Our target is a GatB/YqeY domain-containing protein from Eubacteriales, and the sequence used may be just one domain of it. The site lies on a mostly helical surface, where lysines and arginines surround a few hydrophobic side chains.

Here is the target: MSLRERLNQDLKDAMRAKDQARMTVIRGIKAAILEAETKSQRTTLDEDAIIGVIAKEVKERKETLPEFERGGRLDLVEKLQTEIHILEEYLPTPLTPEEVQALIAEAIRETGASGPRDMGRVMGWLSPKIRGRADGRAVSELVKAQLQGA

And here is the starting binder, an 84-residue minibinder: DREQLALMLETIAAEDIAILRELIAELRAKIRASTSEEEKERLRDEKAEYREQLRVTRELQAALAERRIAFRDRRERRRRRRGR

Here is the predicted structure of the unmutated complex.
């Protein structure tokens, strides 16, 4: 079953269960996919691109949580946490820190990277392997540190 | 832009309509297969809820289509005026 088929089936199941939060999240994913397809000249996104869309939705919500926590809006914190959990059901299993470090070491070796100017090549190699499994910004900072500390 | 947003919402409404039709068809089959009048009445009530949602969603889809066309027509008229 493709991710698109799964999203549609899950929306149907959420309607049966009257699960308003899940319905809202799934409709939001479908809207984000459509927006991305429109920007890419109406090209249908493949499964990897859909995972990227969902990962972005998770990242944005996680980055917003601290603002609501500082503001004391616990109702909004709980809502965002619920949405994050639902979104994460569609993502692959997160990489452990050890797996991330191993992938970074492999990327540097495979690309022949020796310094910060090689950052783009390293991240290009890593991007499809970490999509939906690790925070790209956090990985990029680790790569930068290793390329500087040679 | 407003035209692109209307089109996106129109598409999502169309997908919701398709799902609601599937749910209604499934309930119709369950009602036909049921031997319990109590179960049949429960299923008919649930089906009526989806039929109302379907009606509302169709009205929304039609309204979005009309707005999308209106936005496109206004933009085209303004572009013609600026080009002259």
């Amino acid at each position: 079953m493709s991710l698109r088929e799964r999203l549609n089936q899950d929306l149907k199941d959420a309607m049966r269960a009257k699960d308003q939060a899940r319905m809202t999240v799934i409709r939001g994913i479908k809207a984000a996919i459509l927006e991305a397809e429109t920007k890419s000249q109406r090209t249908t996104l493949d499964e990897d691109a859909i995972i990227g869309v969902i990962a972005k939705e998770v990242k944005e919500r996680k980055e917003t949580l601290p603002e609501f926590e500082r503001g004391g809006r616990l109702d909004l914190v709980e809502k965002l946490q619920t949405e994050i959990h639902i979104l994460e059901e569609y993502l692959p299993t997160p990489l452990t820190p050890e797996e991330v470090q191993a992938l970074i070491a492999e990327a540097i070796r495979e690309t022949g990277a020796s310094g910060p100017r090689d950052m783009g090549r390293v991240m290009g190699w890593l991007s499809p392997k970490i999509r939906g499994r690790a925070d790209g910004r956090a990985v990029s900072e680790l790569v930068k540190a290793q390329l500087q500390g040679a | 832009d407003r035209e692109q947003l209307a089109l996106m919402l129109e598409t999502i409404a169309a997908e919701d309509i398709a799902i609601l039709r599937e749910l209604i068809a499934e309930l119709r089959a369950k009602i036909r297969a049921s031997t319990s009048e109590e179960e049949k009445e429960r299923l008919r009530d649930e089906k009526a809820e989806y039929r109302e949602q379907l009606r509302v969603t169709r009205e929304l889809q039609a309204a979005l289509a009309e707005r999308r066309i209106a936005f496109r027509d206004r933009r085209e008229r303004r572009r013609r005026r600026r080009g002259r």

The binder met the site mainly with its first helix, which ran from target T38 and L34, past R27, to K12 and R16. All the structures and binding effects I will describe were predicted by computer, and none was measured.

Round one made two changes in that first helix, Q4T and T11D. Binder Q4 had rested against target T38, and binder T11 against target L34. Predicted affinity fell sharply, and the variant could not be placed on the target with confidence. A charged aspartate beside a leucine may have been costly, but so may the shorter side chain at position 4.

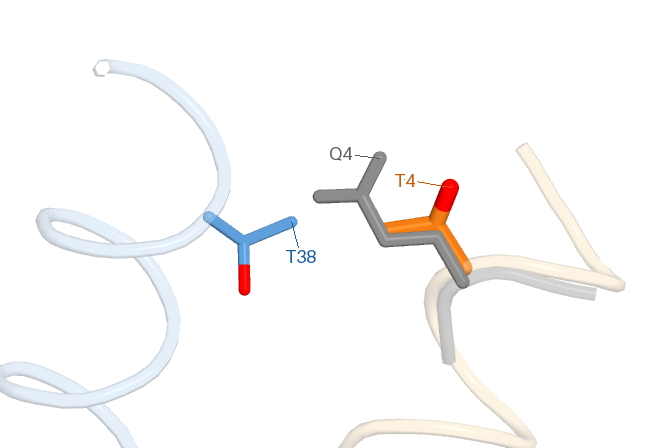
Q4T beside target T38, with the old side chain in gray, the new one in orange and target residues in blue. Only one of the repeated predictions is pictured each time, with dashes for its possible hydrogen bonds; the text goes by what most predictions agree on, which may be fewer bonds.

Round two paired E22L with Y50K. Binder E22 had formed a salt bridge with target K12, while Y50, on the second helix, only grazed target M15 and R16. The pair was predicted to destabilize the complex severely, leaving no reliable binding mode. Removing an acid and adding a lysine both made the binder more positive, which probably suited this basic surface poorly.

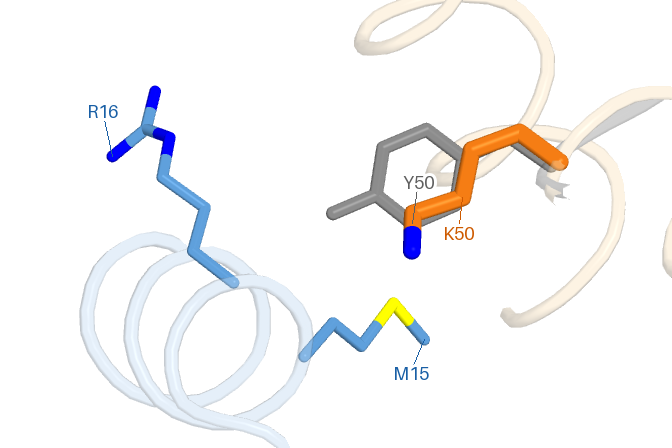
Y50K near target M15 and R16, with the variant laid onto the earlier design's pose.

Round three tried T11A and I12V. Binder T11 had leaned on target L34, and I12 on both A31 and L34. Here predicted affinity decreased. The alanine hardly reached L34, and the valine lay against target R27, K30 and A31 instead. Two smaller side chains seem to have left that leucine less well covered.

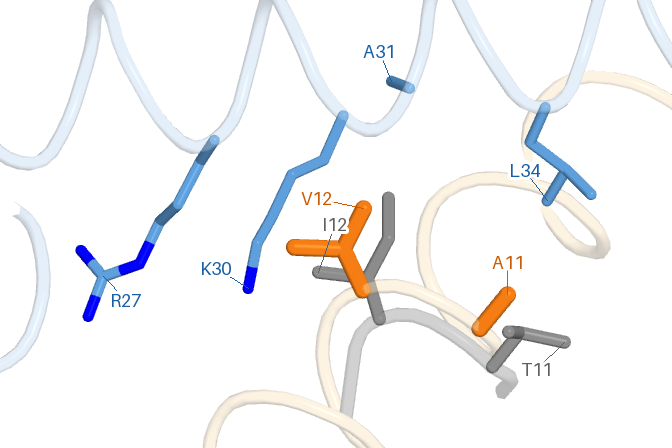
I12V and T11A with target R27, K30, A31 and L34.

Round four combined L7Y and L23D. Binder L7 had only brushed target R42, whereas L23 nestled against target K12, M15 and R16. The predicted loss of affinity was large, with no trustworthy structure to inspect. I suspect the aspartate, which could hardly replace leucine's hydrophobic contact, although the tyrosine may have contributed.

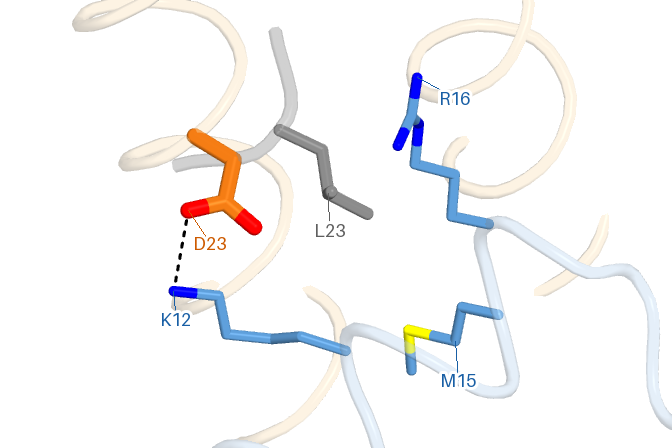
L23D with target K12, M15 and R16.

Round five brought I12L and D16E. Binder I12 had touched target A31 and L34, and D16 had made a salt bridge with target R27. Together, these changes were predicted to stabilize the complex, and both were carried forward. The leucine added target K30 to its contacts, and the glutamate lay along R27 while keeping the bridge. Binder Y50 also gained a hydrogen bond to the backbone of target M15. Leucine's different branching and glutamate's extra carbon may each have improved the fit, but we cannot divide the credit.

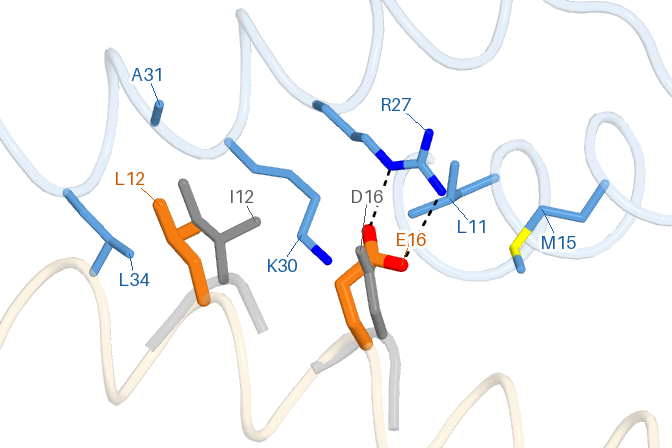
I12L and D16E with target L11, M15, R27, K30, A31 and L34.

In round six, the changes were M8E and A13Y. Binder M8 now sat against target L34 and E35, and A13 had no consistent contact with the target. Compared with the best design so far, predicted affinity dropped steeply, and no dependable pose emerged. A glutamate at position 8 would have faced a leucine and another acid, a plausible penalty, though the bulky tyrosine cannot be excluded.

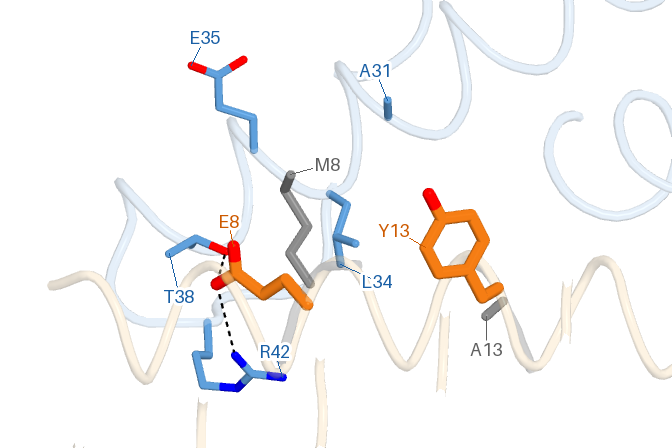
M8E and A13Y with target A31, L34, E35, T38 and R42.

Round seven tested L27T alone, at a first-helix position with no lasting hold on the target. Predicted affinity increased, and this became the best design so far. Yet the threonine made no regular contact either. Binder Y50 lost its hydrogen bond, and binder K30 came near target R16, a meeting of like charges. These contacts do not explain the gain.

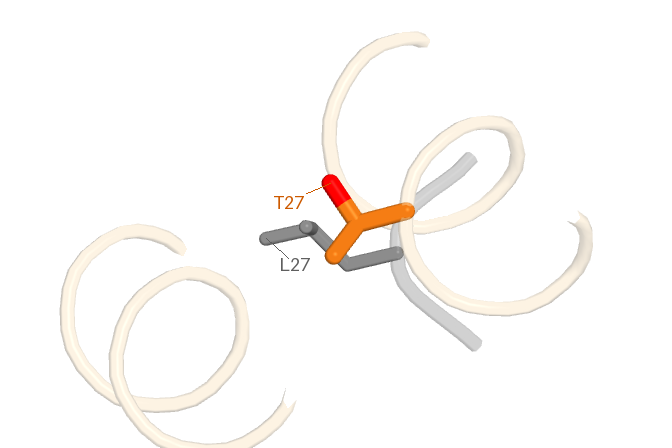
L27T, with no target residue close enough to be drawn.

Round eight was L20W, where the binder's leucine lay against target M15. Predicted affinity stayed about level, so the leucine remained. Tryptophan touched the same methionine, and binder E16 picked up contacts with target L11, M15 and R27. There was apparently room for a larger hydrophobic group, but no net reward for it.

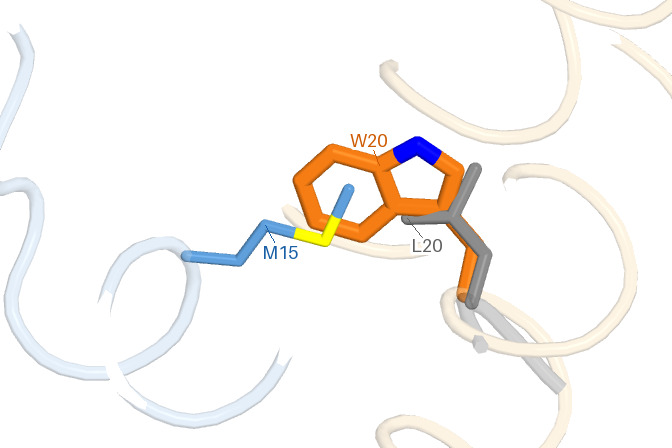
L20W beside target M15.

Round nine joined L12I to E22D. Binder L12 had covered target K30, A31 and L34, and E22 had paired with target K12. This combination was predicted to destabilize the complex. The isoleucine lost touch with K30 and the aspartate scarcely reached K12, although binder E16 gained contacts with target L11 and R27. Notice that the charge was conserved, so shape or reach probably mattered, at one position or both.

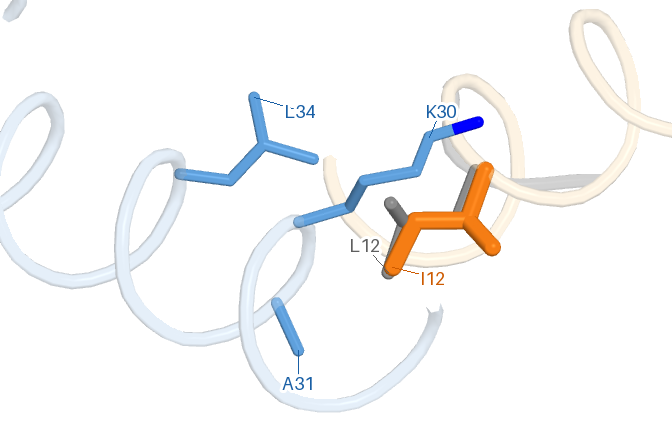
L12I with target K30, A31 and L34.

Round ten made the single change L23E, replacing the binder leucine that sat among target K12, M15 and R16. The result was a large decrease in predicted affinity, and no credible pose. An acid might look attractive between two basic residues. But their long stems and the methionine offer a greasy surface, which leucine probably suited much better. That would also fit the earlier result with aspartate.

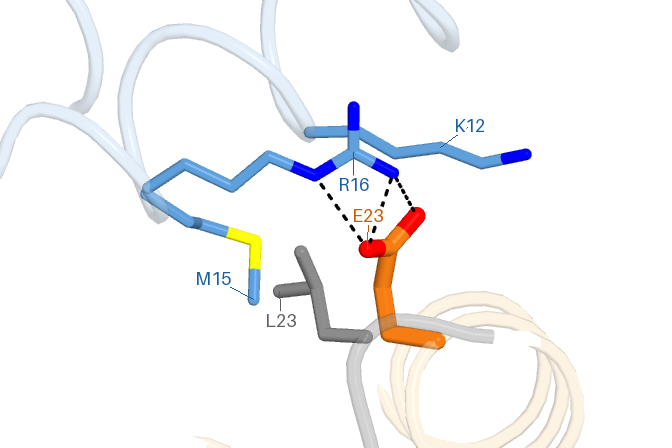
L23E with target K12, M15 and R16.

Round eleven moved to the far end of the binder's second helix with G83S, where the glycine had no sustained target contact. The predicted stability of the complex was essentially unchanged, and serine was not kept. It stayed clear of the target too.

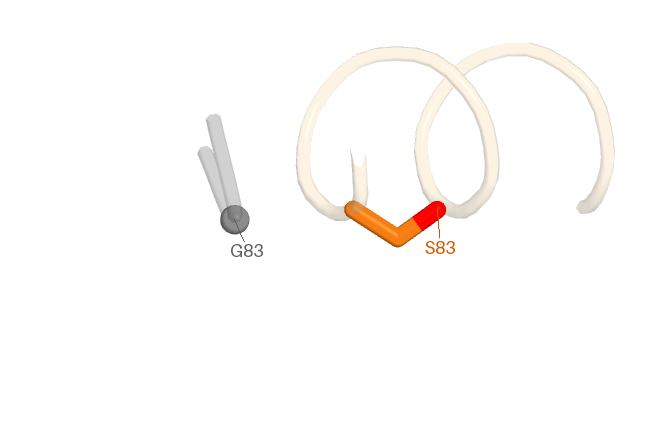
G83S, with the old binder laid onto the new pose and no target residue close enough to be drawn.

Round twelve tried E22W, at the binder glutamate that bridged to target K12. On its own, this change was predicted to destabilize the complex greatly. Tryptophan lay against K12 but offered it no opposite charge. Binder L23 lost its contact with that lysine, and binder E26 its salt bridge to it. The large ring may therefore have disturbed its neighbors as well as removing a charge pair.

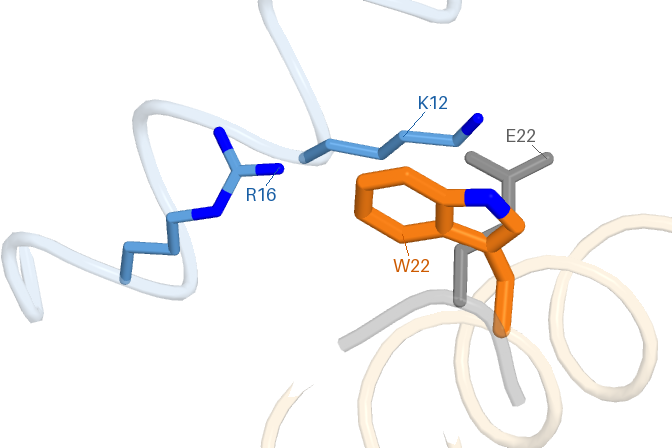
E22W with target K12 and R16.

Round thirteen introduced L5R, early in the first helix, where the leucine had no persistent partner on the target. Predicted affinity barely moved, and the change was set aside. Arginine found no partner either, suggesting that positive charge was tolerated when it stayed out of the interface.

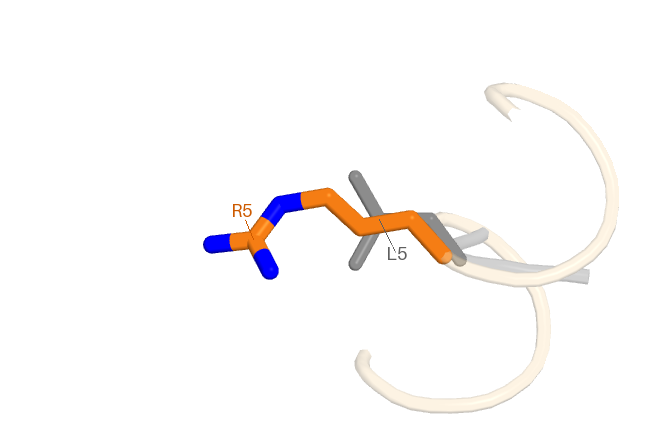
L5R, with no target residue close enough to be drawn.

Round fourteen put E22M together with L23F. Binder E22 had supplied a salt bridge to target K12, and L23 had contacted K12, M15 and R16. Predicted affinity went down. Phenylalanine retained all three partners and methionine touched K12, but the bridges from both binder positions 22 and 26 to that lysine were gone. Binder I19 also traded target L11 for M15. As with tryptophan, hydrophobic contact seemed a poor substitute for the charge pairs, though phenylalanine's own effect remains unknown.

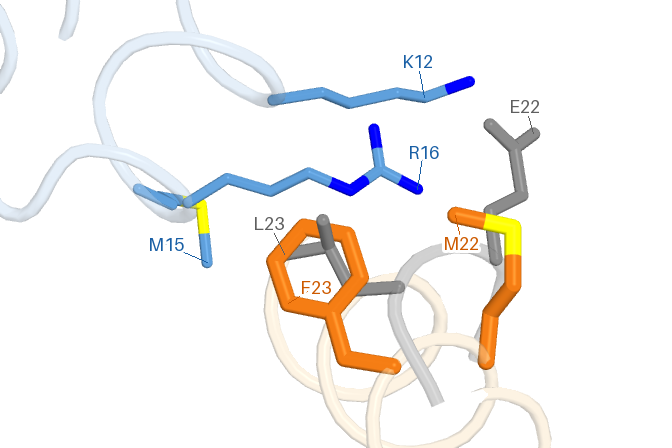
L23F and E22M with target K12, M15 and R16.

Round fifteen combined D1S and Y50F. Binder D1, at the tip of the chain, did not engage the target, and Y50 only skimmed target M15 and R16. The complex was predicted to be about as stable as before, so neither change was adopted. Serine stayed out of contact, phenylalanine settled against R16, and binder E46 formed a salt bridge with that arginine. The tyrosine hydroxyl appeared dispensable, and the extra contacts brought no evident benefit.

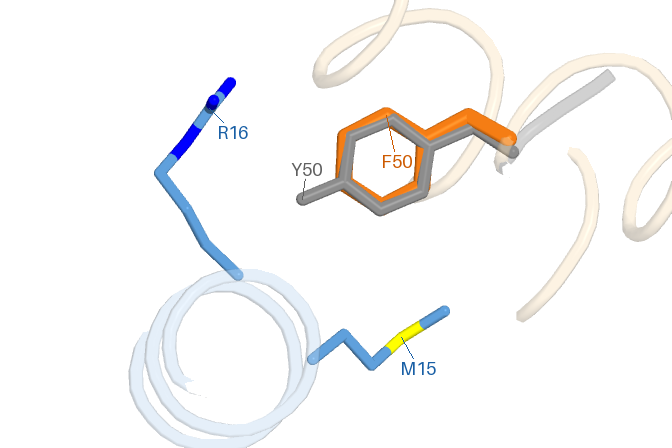
Y50F with target M15 and R16.

Round sixteen tested E41A, at a second-helix glutamate with no stable link to the target. There was no appreciable shift in predicted affinity, and the glutamate stayed. Alanine made no contact either, so this charge probably contributed little to the interface.

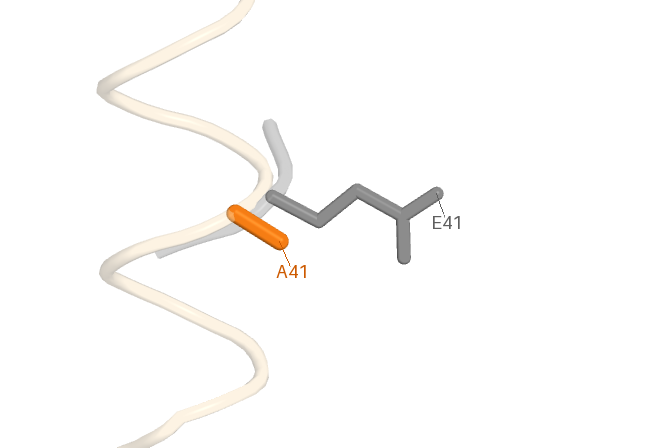
E41A, with no target residue close enough to be drawn.

The best design overall was therefore the one from round seven, carrying I12L, D16E and L27T. It had a confidently modelled interface and higher predicted affinity than the starting binder.

Here is its sequence: DREQLALMLETLAAEEIAILRELIAETRAKIRASTSEEEKERLRDEKAEYREQLRVTRELQAALAERRIAFRDRRERRRRRRGR

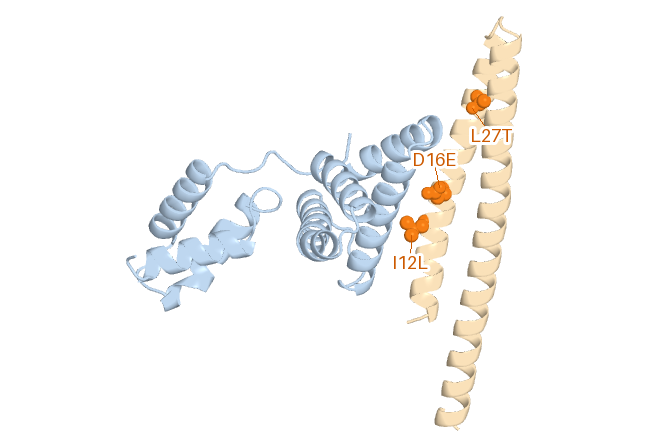
The whole final complex, with the target in pale blue, the binder in pale orange and side chains that differ from the start as orange spheres.

So what does this target want? The predictions favored a helix that covered its hydrophobic surfaces and offered acids to the surrounding basic tips. Binder M8, T11 and L12 covered target L34, with Q4 against T38. Variants that shortened or charged this group lost predicted affinity, though always through paired changes. Further along, binder I19 lay against target N8, L11 and K12, L20 against M15, and L23 against K12, M15 and R16. Position 23 favored leucine over an acid, while position 20 accepted either leucine or tryptophan.

Around these, the modelled interface used glutamates: binder E15 for target K30, E16 for R27, E22 for K12, E26 for K12 and R16, and E49 for K18. Of these, only E22 was replaced in isolation, and every variant lacking it was predicted to bind less well. Away from the interface most changes were neutral, apart from the unexplained benefit of threonine at binder position 27.

The predictions thus favor keeping those long acids and their hydrophobic neighbors. They argue against putting acids on the greasy patches, even between positive residues, and against trading the salt bridges to target K12 for hydrophobic bulk.